Side-chain replacements in a minibinder against a nuclease domain protein

The target is the Phage-Barnase-EndoU-ColicinE5/D-RelE like nuclease 2 domain-containing protein.

Target sequence: MAINYIKKYKDFLELNHLNESQRKVSLKAIFDRDIADNMYFTFQTKIIRPLKKEDVIDVDSLFKHLTYKTEDTRDKKGKIIKSRDFFDFERSKRLHWILPHIKEKITDDVKIFSCENRIRGKDIIRTYIYNVTEKYIIILEPQRSKLDYYFITAYYLEKKYGGPNMIKNKFKNKLEEVY

Starting binder sequence: MFDEYEKELAKSLSPEQQEIMLEFKEKMEKNGIDQDTIDEALSFYAQFKDVHLFFQLFGGYVN

The predicted pose of the binder on its target:
Amino acid sequence: MAINYIKKYKDFLELNHLNESQRKVSLKAIFDRDIADNMYFTFQTKIIRPLKKEDVIDVDSLFKHLTYKTEDTRDKKGKIIKSRDFFDFERSKRLHWILPHIKEKITDDVKIFSCENRIRGKDIIRTYIYNVTEKYIIILEPQRSKLDYYFITAYYLEKKYGGPNMIKNKFKNKLEEVY
Amino acid sequence: MFDEYEKELAKSLSPEQQEIMLEFKEKMEKNGIDQDTIDEALSFYAQFKDVHLFFQLFGGYVN
């Protein structure tokens, strides 16, 4: 939709009046402009890449991750089953927020920090771009090459899921450098 | 079992989802993941309730 294409941070995309096909067209145009077709989708000059699916970078899975969610349950045998995909309004209406945060164009209170986690004797680093004002977070994983990031996720931190408190604890334990 | 923070997360989950969250917690503990990182992963699961997405983002913690 033309009106969504010109929306700026801090406005939300207008999606409620659109059917699913119209939402996909509108969101895909923004995703292509900002992420998939953007050679400058970089953070501090480092390329940001989608996570791999079966050792192949999967741009389409990133689009689905940013716009839909799937609720899973277990059957009586304990096997995980998909219930169905649901449109994620909160992530979708903020899709155009990712690029300005990555390019550090936001004047709000944004904290950029890295934390280290130890897993089976390995250190894993995550880099957080946390907009405190809007409770919006982008999580990246710096690669060992120090030349790129994997894009982990971006979402609004809902209070009922403990998100703001968890991020506050992560910030308290941040590394001295941003990786 | 769930600590007090995790009990609050569980209030938004069905019994089946709570069992899934507990399984993720136990596997992360077995793998030596620190509690702050466990809470990050469980908070994400509680919000999105998506096992496949969880494995895509946090699968390295539970394998």

All structures and binding changes described here are computational predictions, not laboratory observations.

The first trial, F44V/F48H/H52D, scores below the starting binder, which remains the parent sequence. The model cannot place the variant with confidence, so only the old contacts offer clues. In the binder's third helix, Phe44 rests against target Tyr155 and Phe48 against Arg91 and Tyr155, while His52, in the fourth helix, lies by target Asp72 and Lys82. Smaller side chains may cover Tyr155 poorly, and a new aspartate may repel Asp72, but these effects cannot be separated.

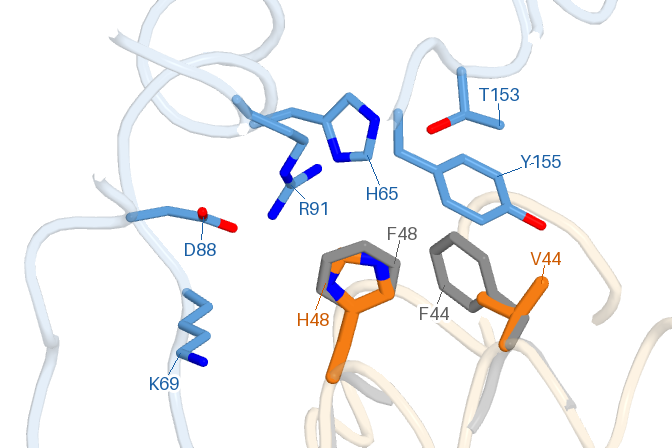
F48H and F44V, overlaid on the parent's pose near target Arg91 and Tyr155, with old side chains gray, new ones orange and target residues blue. Here and below, any dashes link polar atoms that lie close in one sampled model; the description keeps to bonds found in a majority of the models.

With E23A/F48E/L57K in trial 2, computed binding goes down, and the binding mode is again uncertain. Alanine cannot form the salt bridge that binder Glu23 makes with target Arg74. The other replacements put charges where Phe48 meets target Tyr155 and where Leu57 meets target Ile152 and Thr153. Burying a charge is usually costly, which may explain the decline.

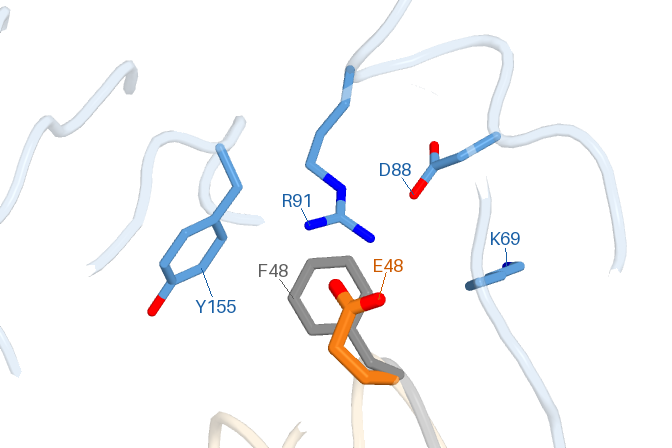
F48E, overlaid on the parent's pose beside target Asp88, Arg91 and Tyr155.

Trial 3 makes the single replacement F48W, and it underperforms in silico. No reliable complex emerges. Tryptophan is aromatic like phenylalanine, so aromatic character alone is not enough; its larger double ring may fit poorly beside target Arg91 and Tyr155.

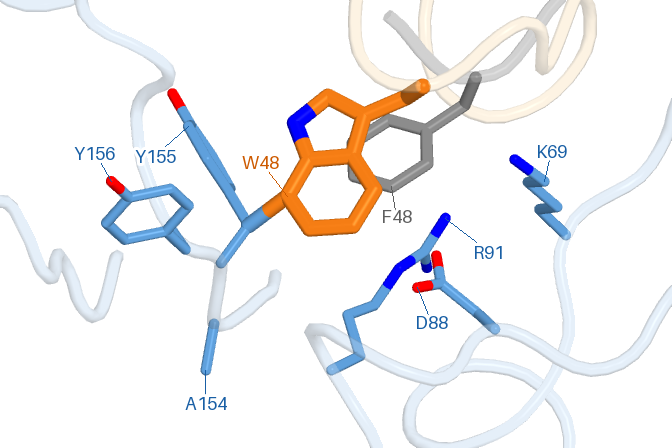
F48W with target Arg91, Tyr155 and Tyr156.

Predicted binding is reduced by E16K/E23K/E40Y in trial 4, and the variant's placement is unresolved. Glu16 and Glu23, in the binder's second helix, lie near target Arg74, which lysines could repel. Glu40, in the third helix, hydrogen-bonds to target Tyr128, touches Met166 and forms a salt bridge with Lys170. Tyrosine is bulkier and lacks the charge for that bridge. Any of the three replacements could be responsible.

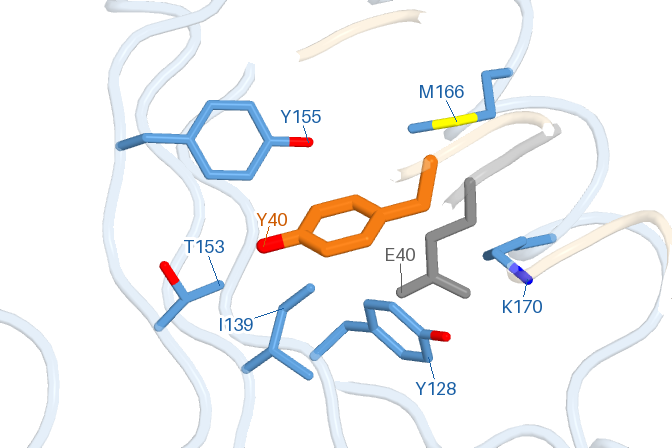
E40Y among target Tyr128, Met166 and Lys170.

The variant in trial 5, D39S/F48W/D50E, scores below the parent sequence. It too has no dependable bound structure. Binder Asp39 only grazes target Met166, whereas Asp50, in the loop before the fourth helix, hydrogen-bonds to the backbone of target Thr70. Since F48W is unfavorable alone, little can be inferred about its companions, except that they do not rescue it.

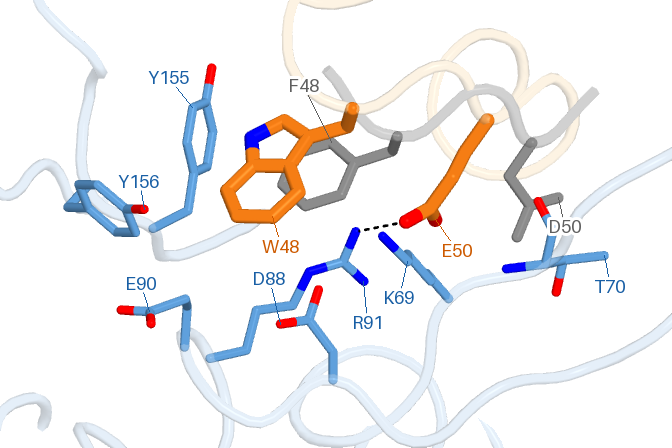
F48W and D50E near target Lys69, Thr70, Arg91 and Tyr155.

In trial 6, N31Q/D36W/F48R lowers computed binding. The model is unsure where this variant sits. In the parent sequence, Asn31 hydrogen-bonds to target Arg120 and Asp36 to target Asn173, and changes in length or bulk could disturb either bond. Arginine at binder position 48 would also bring a positive charge toward target Arg91.

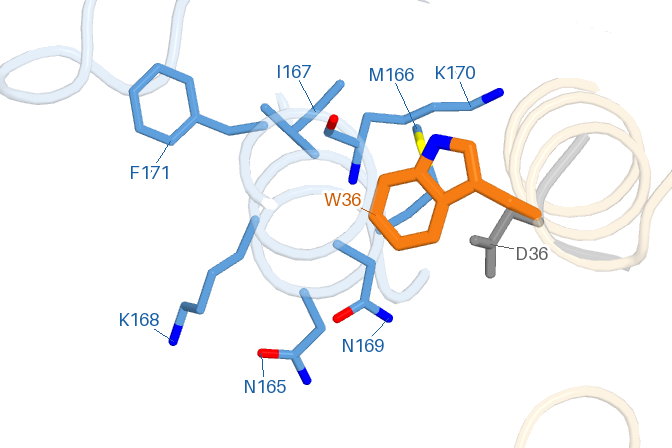
D36W, overlaid on the parent's pose near target Asn169 and Lys170.

Trial 7 introduces Y5F, which outperforms the parent sequence in silico by a wide margin. Tyr5, in the binder's first helix, lies against target Gly162 and hydrogen-bonds to its backbone. Phenylalanine keeps the packing and gives up the bond. Elsewhere, binder Gln47 gains a hydrogen bond to the backbone of target Glu158, and Asp50 and His52 gain contacts with target Lys69 and Thr70, respectively. Gln47 loses touch with target Tyr155, and binder Ile20 and Glu23 with Arg74. Removing the hydroxyl may let the binder settle differently, although the contacts do not account for so large a gain. The Y5F variant becomes the parent sequence.

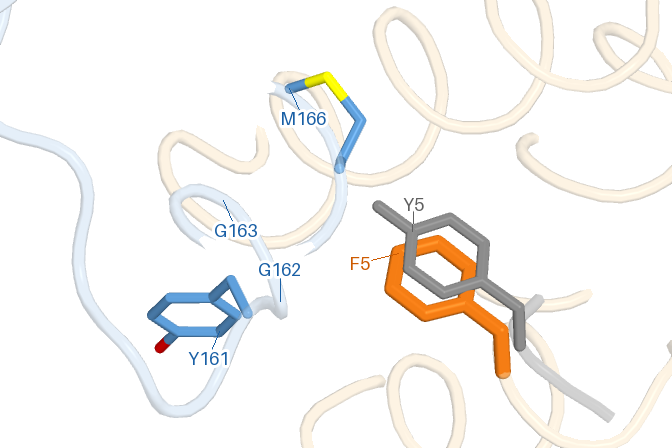
Y5F beside target Tyr161, Gly162 and Met166.

Predicted binding is greatly improved by E16Q/D34S/H52F in trial 8. Binder Gln16 leans against target Arg74, where Glu16 forms a salt bridge in the Y5F parent. In the loop before the third helix, Asp34 hardly reaches target Asn117, but Ser34 hydrogen-bonds to it through both backbone and side chain. Phe52 gives up the histidine's hydrogen bond to target Asp72 and contact with Thr70, and lies against Asp72 and Ile80, the latter a natural partner for a nonpolar ring. Binder Asp36 also nestles against target Lys170 and Asn173, and Gln47 regains Tyr155, while contacts with target Lys69 and His65 are lost. This trial cannot apportion the credit, and all three replacements join Y5F in the parent sequence.

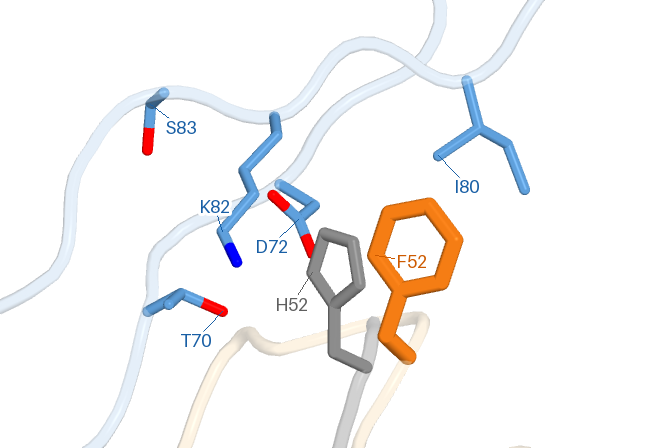
H52F near target Thr70, Asp72 and Ile80.

Computed binding goes down sharply with L57R in trial 9. Binder Leu57 rests on target Ile152 and Thr153, and its backbone hydrogen-bonds to Arg126. The arginine variant cannot be positioned reliably, but a long, charged side chain probably suits this largely nonpolar patch poorly. The same reasoning fits the lysine in trial 2.

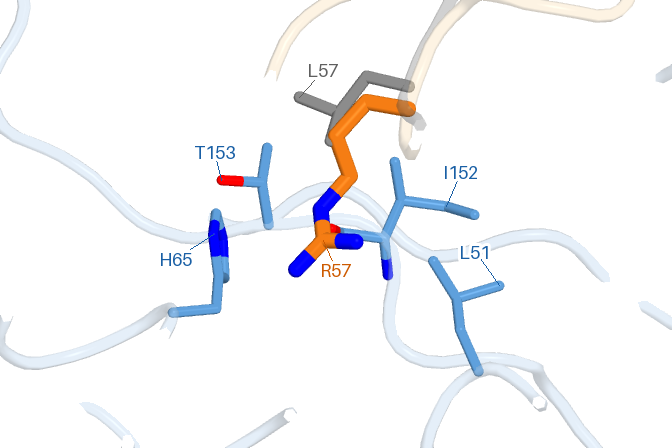
L57R among target Leu51, His65, Ile152 and Thr153.

Trial 10, G60A, leaves predicted binding essentially unchanged. Gly60, late in the binder's fourth helix, only brushes target Ile119, Arg120 and Ile124, and alanine stays just as marginal against the two isoleucines. The methyl group seems to be tolerated without adding useful packing, and the parent sequence keeps glycine.

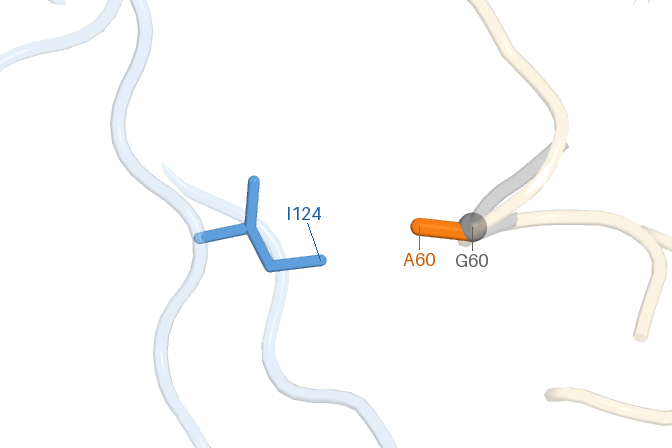
G60A next to target Ile124.

The E40L variant of trial 11 scores far below the parent sequence. Leucine still touches target Tyr128, but the hydrogen bond to that residue, the salt bridge with Lys170 and the packing against Met166 and Lys170 all disappear. A new contact between binder Ala46 and target Tyr161 does not compensate. Despite its partly nonpolar surroundings, this site appears to need the carboxylate, which the tyrosine in trial 4 also lacks.

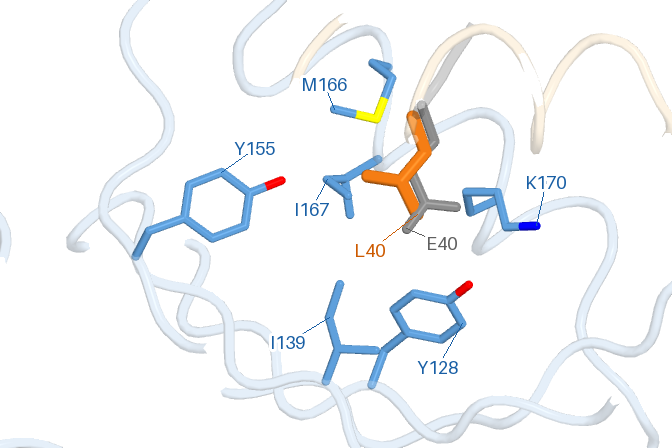
E40L among target Tyr128, Met166 and Lys170.

With E23V in trial 12, computed binding stays about level. Binder Glu23 is paired with target Arg74 again in the current parent sequence, whereas valine makes no lasting contact with the target. A hydrogen bond from binder Asp50 to target Thr70 also goes. Salt bridges evidently differ in value, and this one seems much more dispensable than that of Glu40. The replacement is not retained.

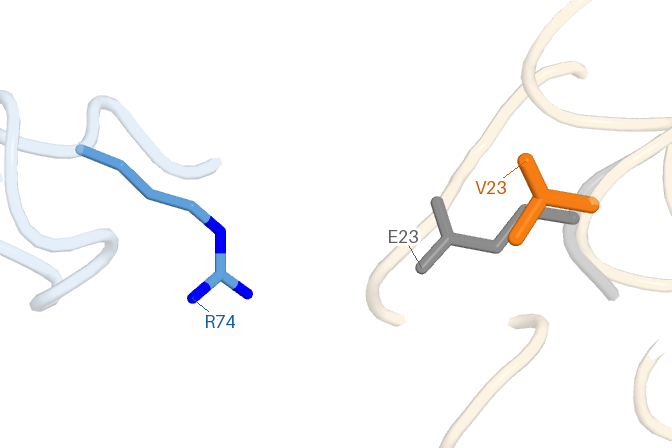
E23V and target Arg74.

In trial 13, F48Y underperforms heavily in silico. Tyrosine lies against target Arg91 and Tyr155 just as phenylalanine does, yet binder Gln47 loses contact with Tyr155, and Asp36 no longer nestles against target Asn173. The local contacts do not explain the size of the drop. Together with F48W, the result suggests a closely fitted site in which even an added hydroxyl disturbs the binder's seating.

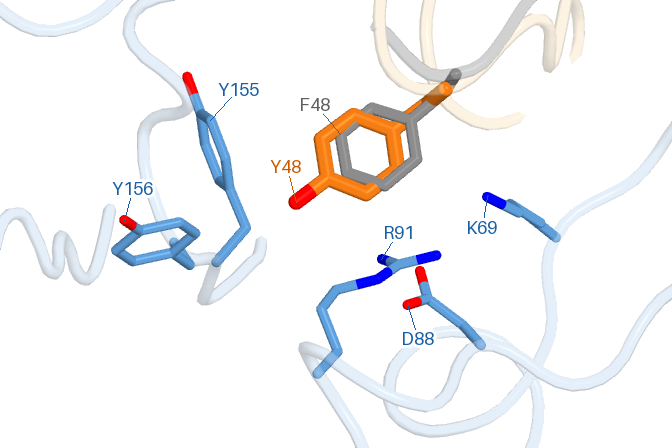
F48Y beside target Asp88, Arg91 and Tyr155.

Trial 14 combines L9M/A46I/V51R, and predicted binding is reduced. Binder Met9 preserves the leucine's contact with target Tyr161, and Ile46 reaches that ring better than alanine does. Arg51, however, finds no stable partner, whereas Val51 sits against target Asp72 and Ile80. Binder Gln47 also parts from target Tyr155, and Lys49 loses a hydrogen bond to Tyr161. Losing the compact valine is a plausible cause, though it is not tested separately.

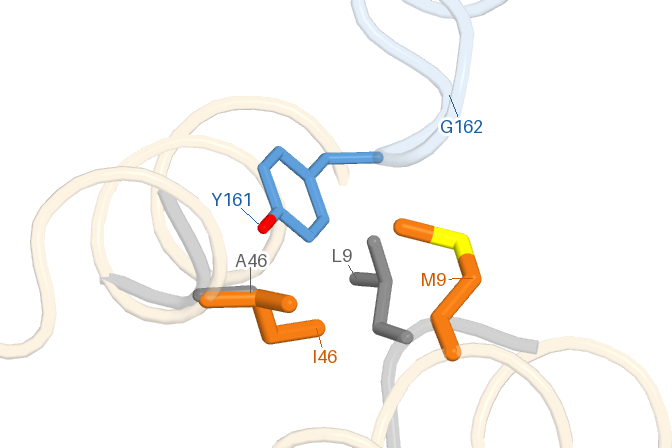
L9M and A46I near target Tyr161 and Gly162.

The reversal Q16E in trial 15 scores about the same as the parent sequence. Binder Gln16 touches target Arg74, while the restored glutamate holds no persistent contact despite its complementary charge. The gain in trial 8 therefore probably comes from D34S, H52F or both. Glutamine stays.

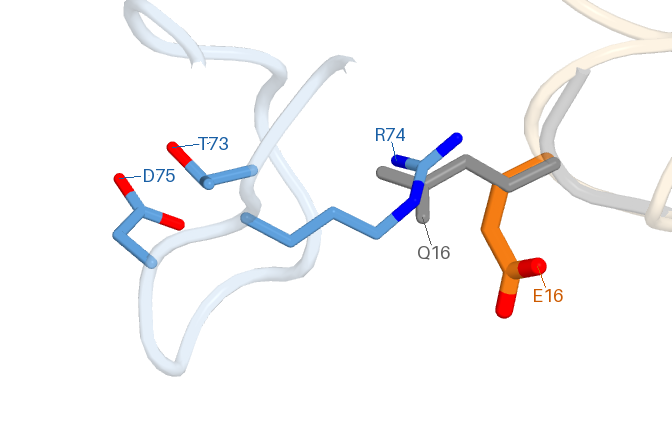
Q16E near target Thr73, Arg74 and Asp75.

For D36Q in trial 16, computed binding goes down steeply. Glutamine keeps the aspartate's contacts with target Lys170 and Asn173 and adds a hydrogen bond to the backbone of Asn169. In the adjoining binder loop, however, Ile33 and Ser34 lose their hold on target Asn117. The longer side chain may displace that loop, and the loss of negative charge near Lys170 may also matter. A local gain can thus cost more elsewhere.

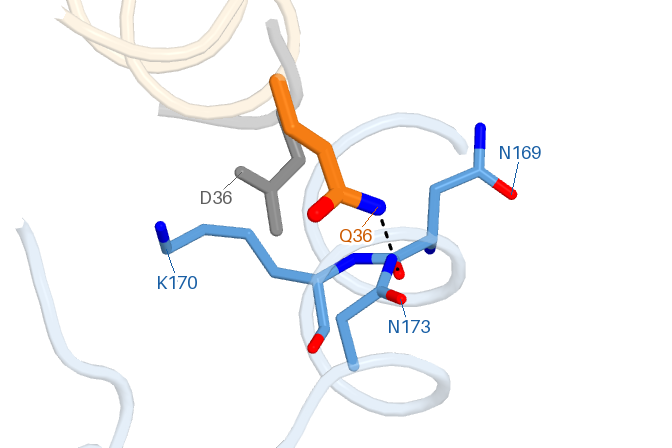
D36Q with target Asn169, Lys170 and Asn173.

In trial 17, Q17R/S43E/F48N scores far below the parent sequence. Its bound arrangement is uncertain. Binder Gln17 has no regular target partner to lose, but Ser43 hydrogen-bonds to the backbone of target Tyr161, where a longer, charged glutamate may not fit. Asparagine also removes the Phe48 ring from target Arg91 and Tyr155. The individual contributions remain unknown.

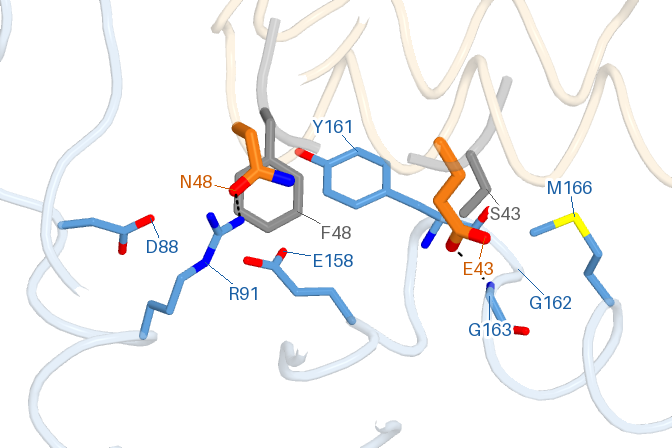
S43E and F48N near target Arg91, Glu158 and Tyr161.

The best design overall is the one from trial 8, carrying Y5F/E16Q/D34S/H52F. Its predicted binding is greatly improved over the start, and its interface is modelled with confidence.

Final binder sequence: MFDEFEKELAKSLSPQQQEIMLEFKEKMEKNGISQDTIDEALSFYAQFKDVFLFFQLFGGYVN

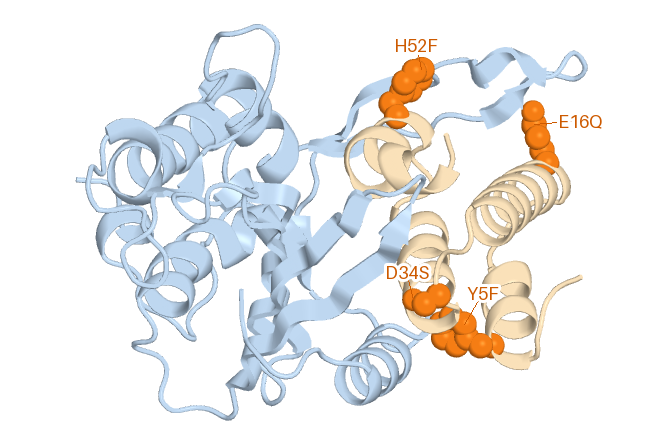
The whole final complex, with the target pale blue, the binder pale orange and the side chains that differ from the start as orange spheres.

Against this target, the predictions favor closely fitted nonpolar side chains combined with specific polar anchors. The best-supported nonpolar choices in the binder are Phe5 against target Gly162 and Met166, Phe48 against Arg91 and Tyr155, and Leu57 against Ile152 and Thr153. With less direct evidence, they also favor binder Val51 and Phe52 over target Asp72 and Ile80. The polar anchors are binder Glu40, bridging target Tyr128 and Lys170, the short, acidic Asp36 beside Lys170 and Asn173, and probably Ser34 at Asn117.

Binder positions 16, 23 and 60 tolerate the single replacements tried, with no predicted benefit. The predictions argue against enlarging or hydroxylating Phe48, placing a positive charge at position 57, making position 40 nonpolar, or exchanging Asp36 for the longer, neutral glutamine.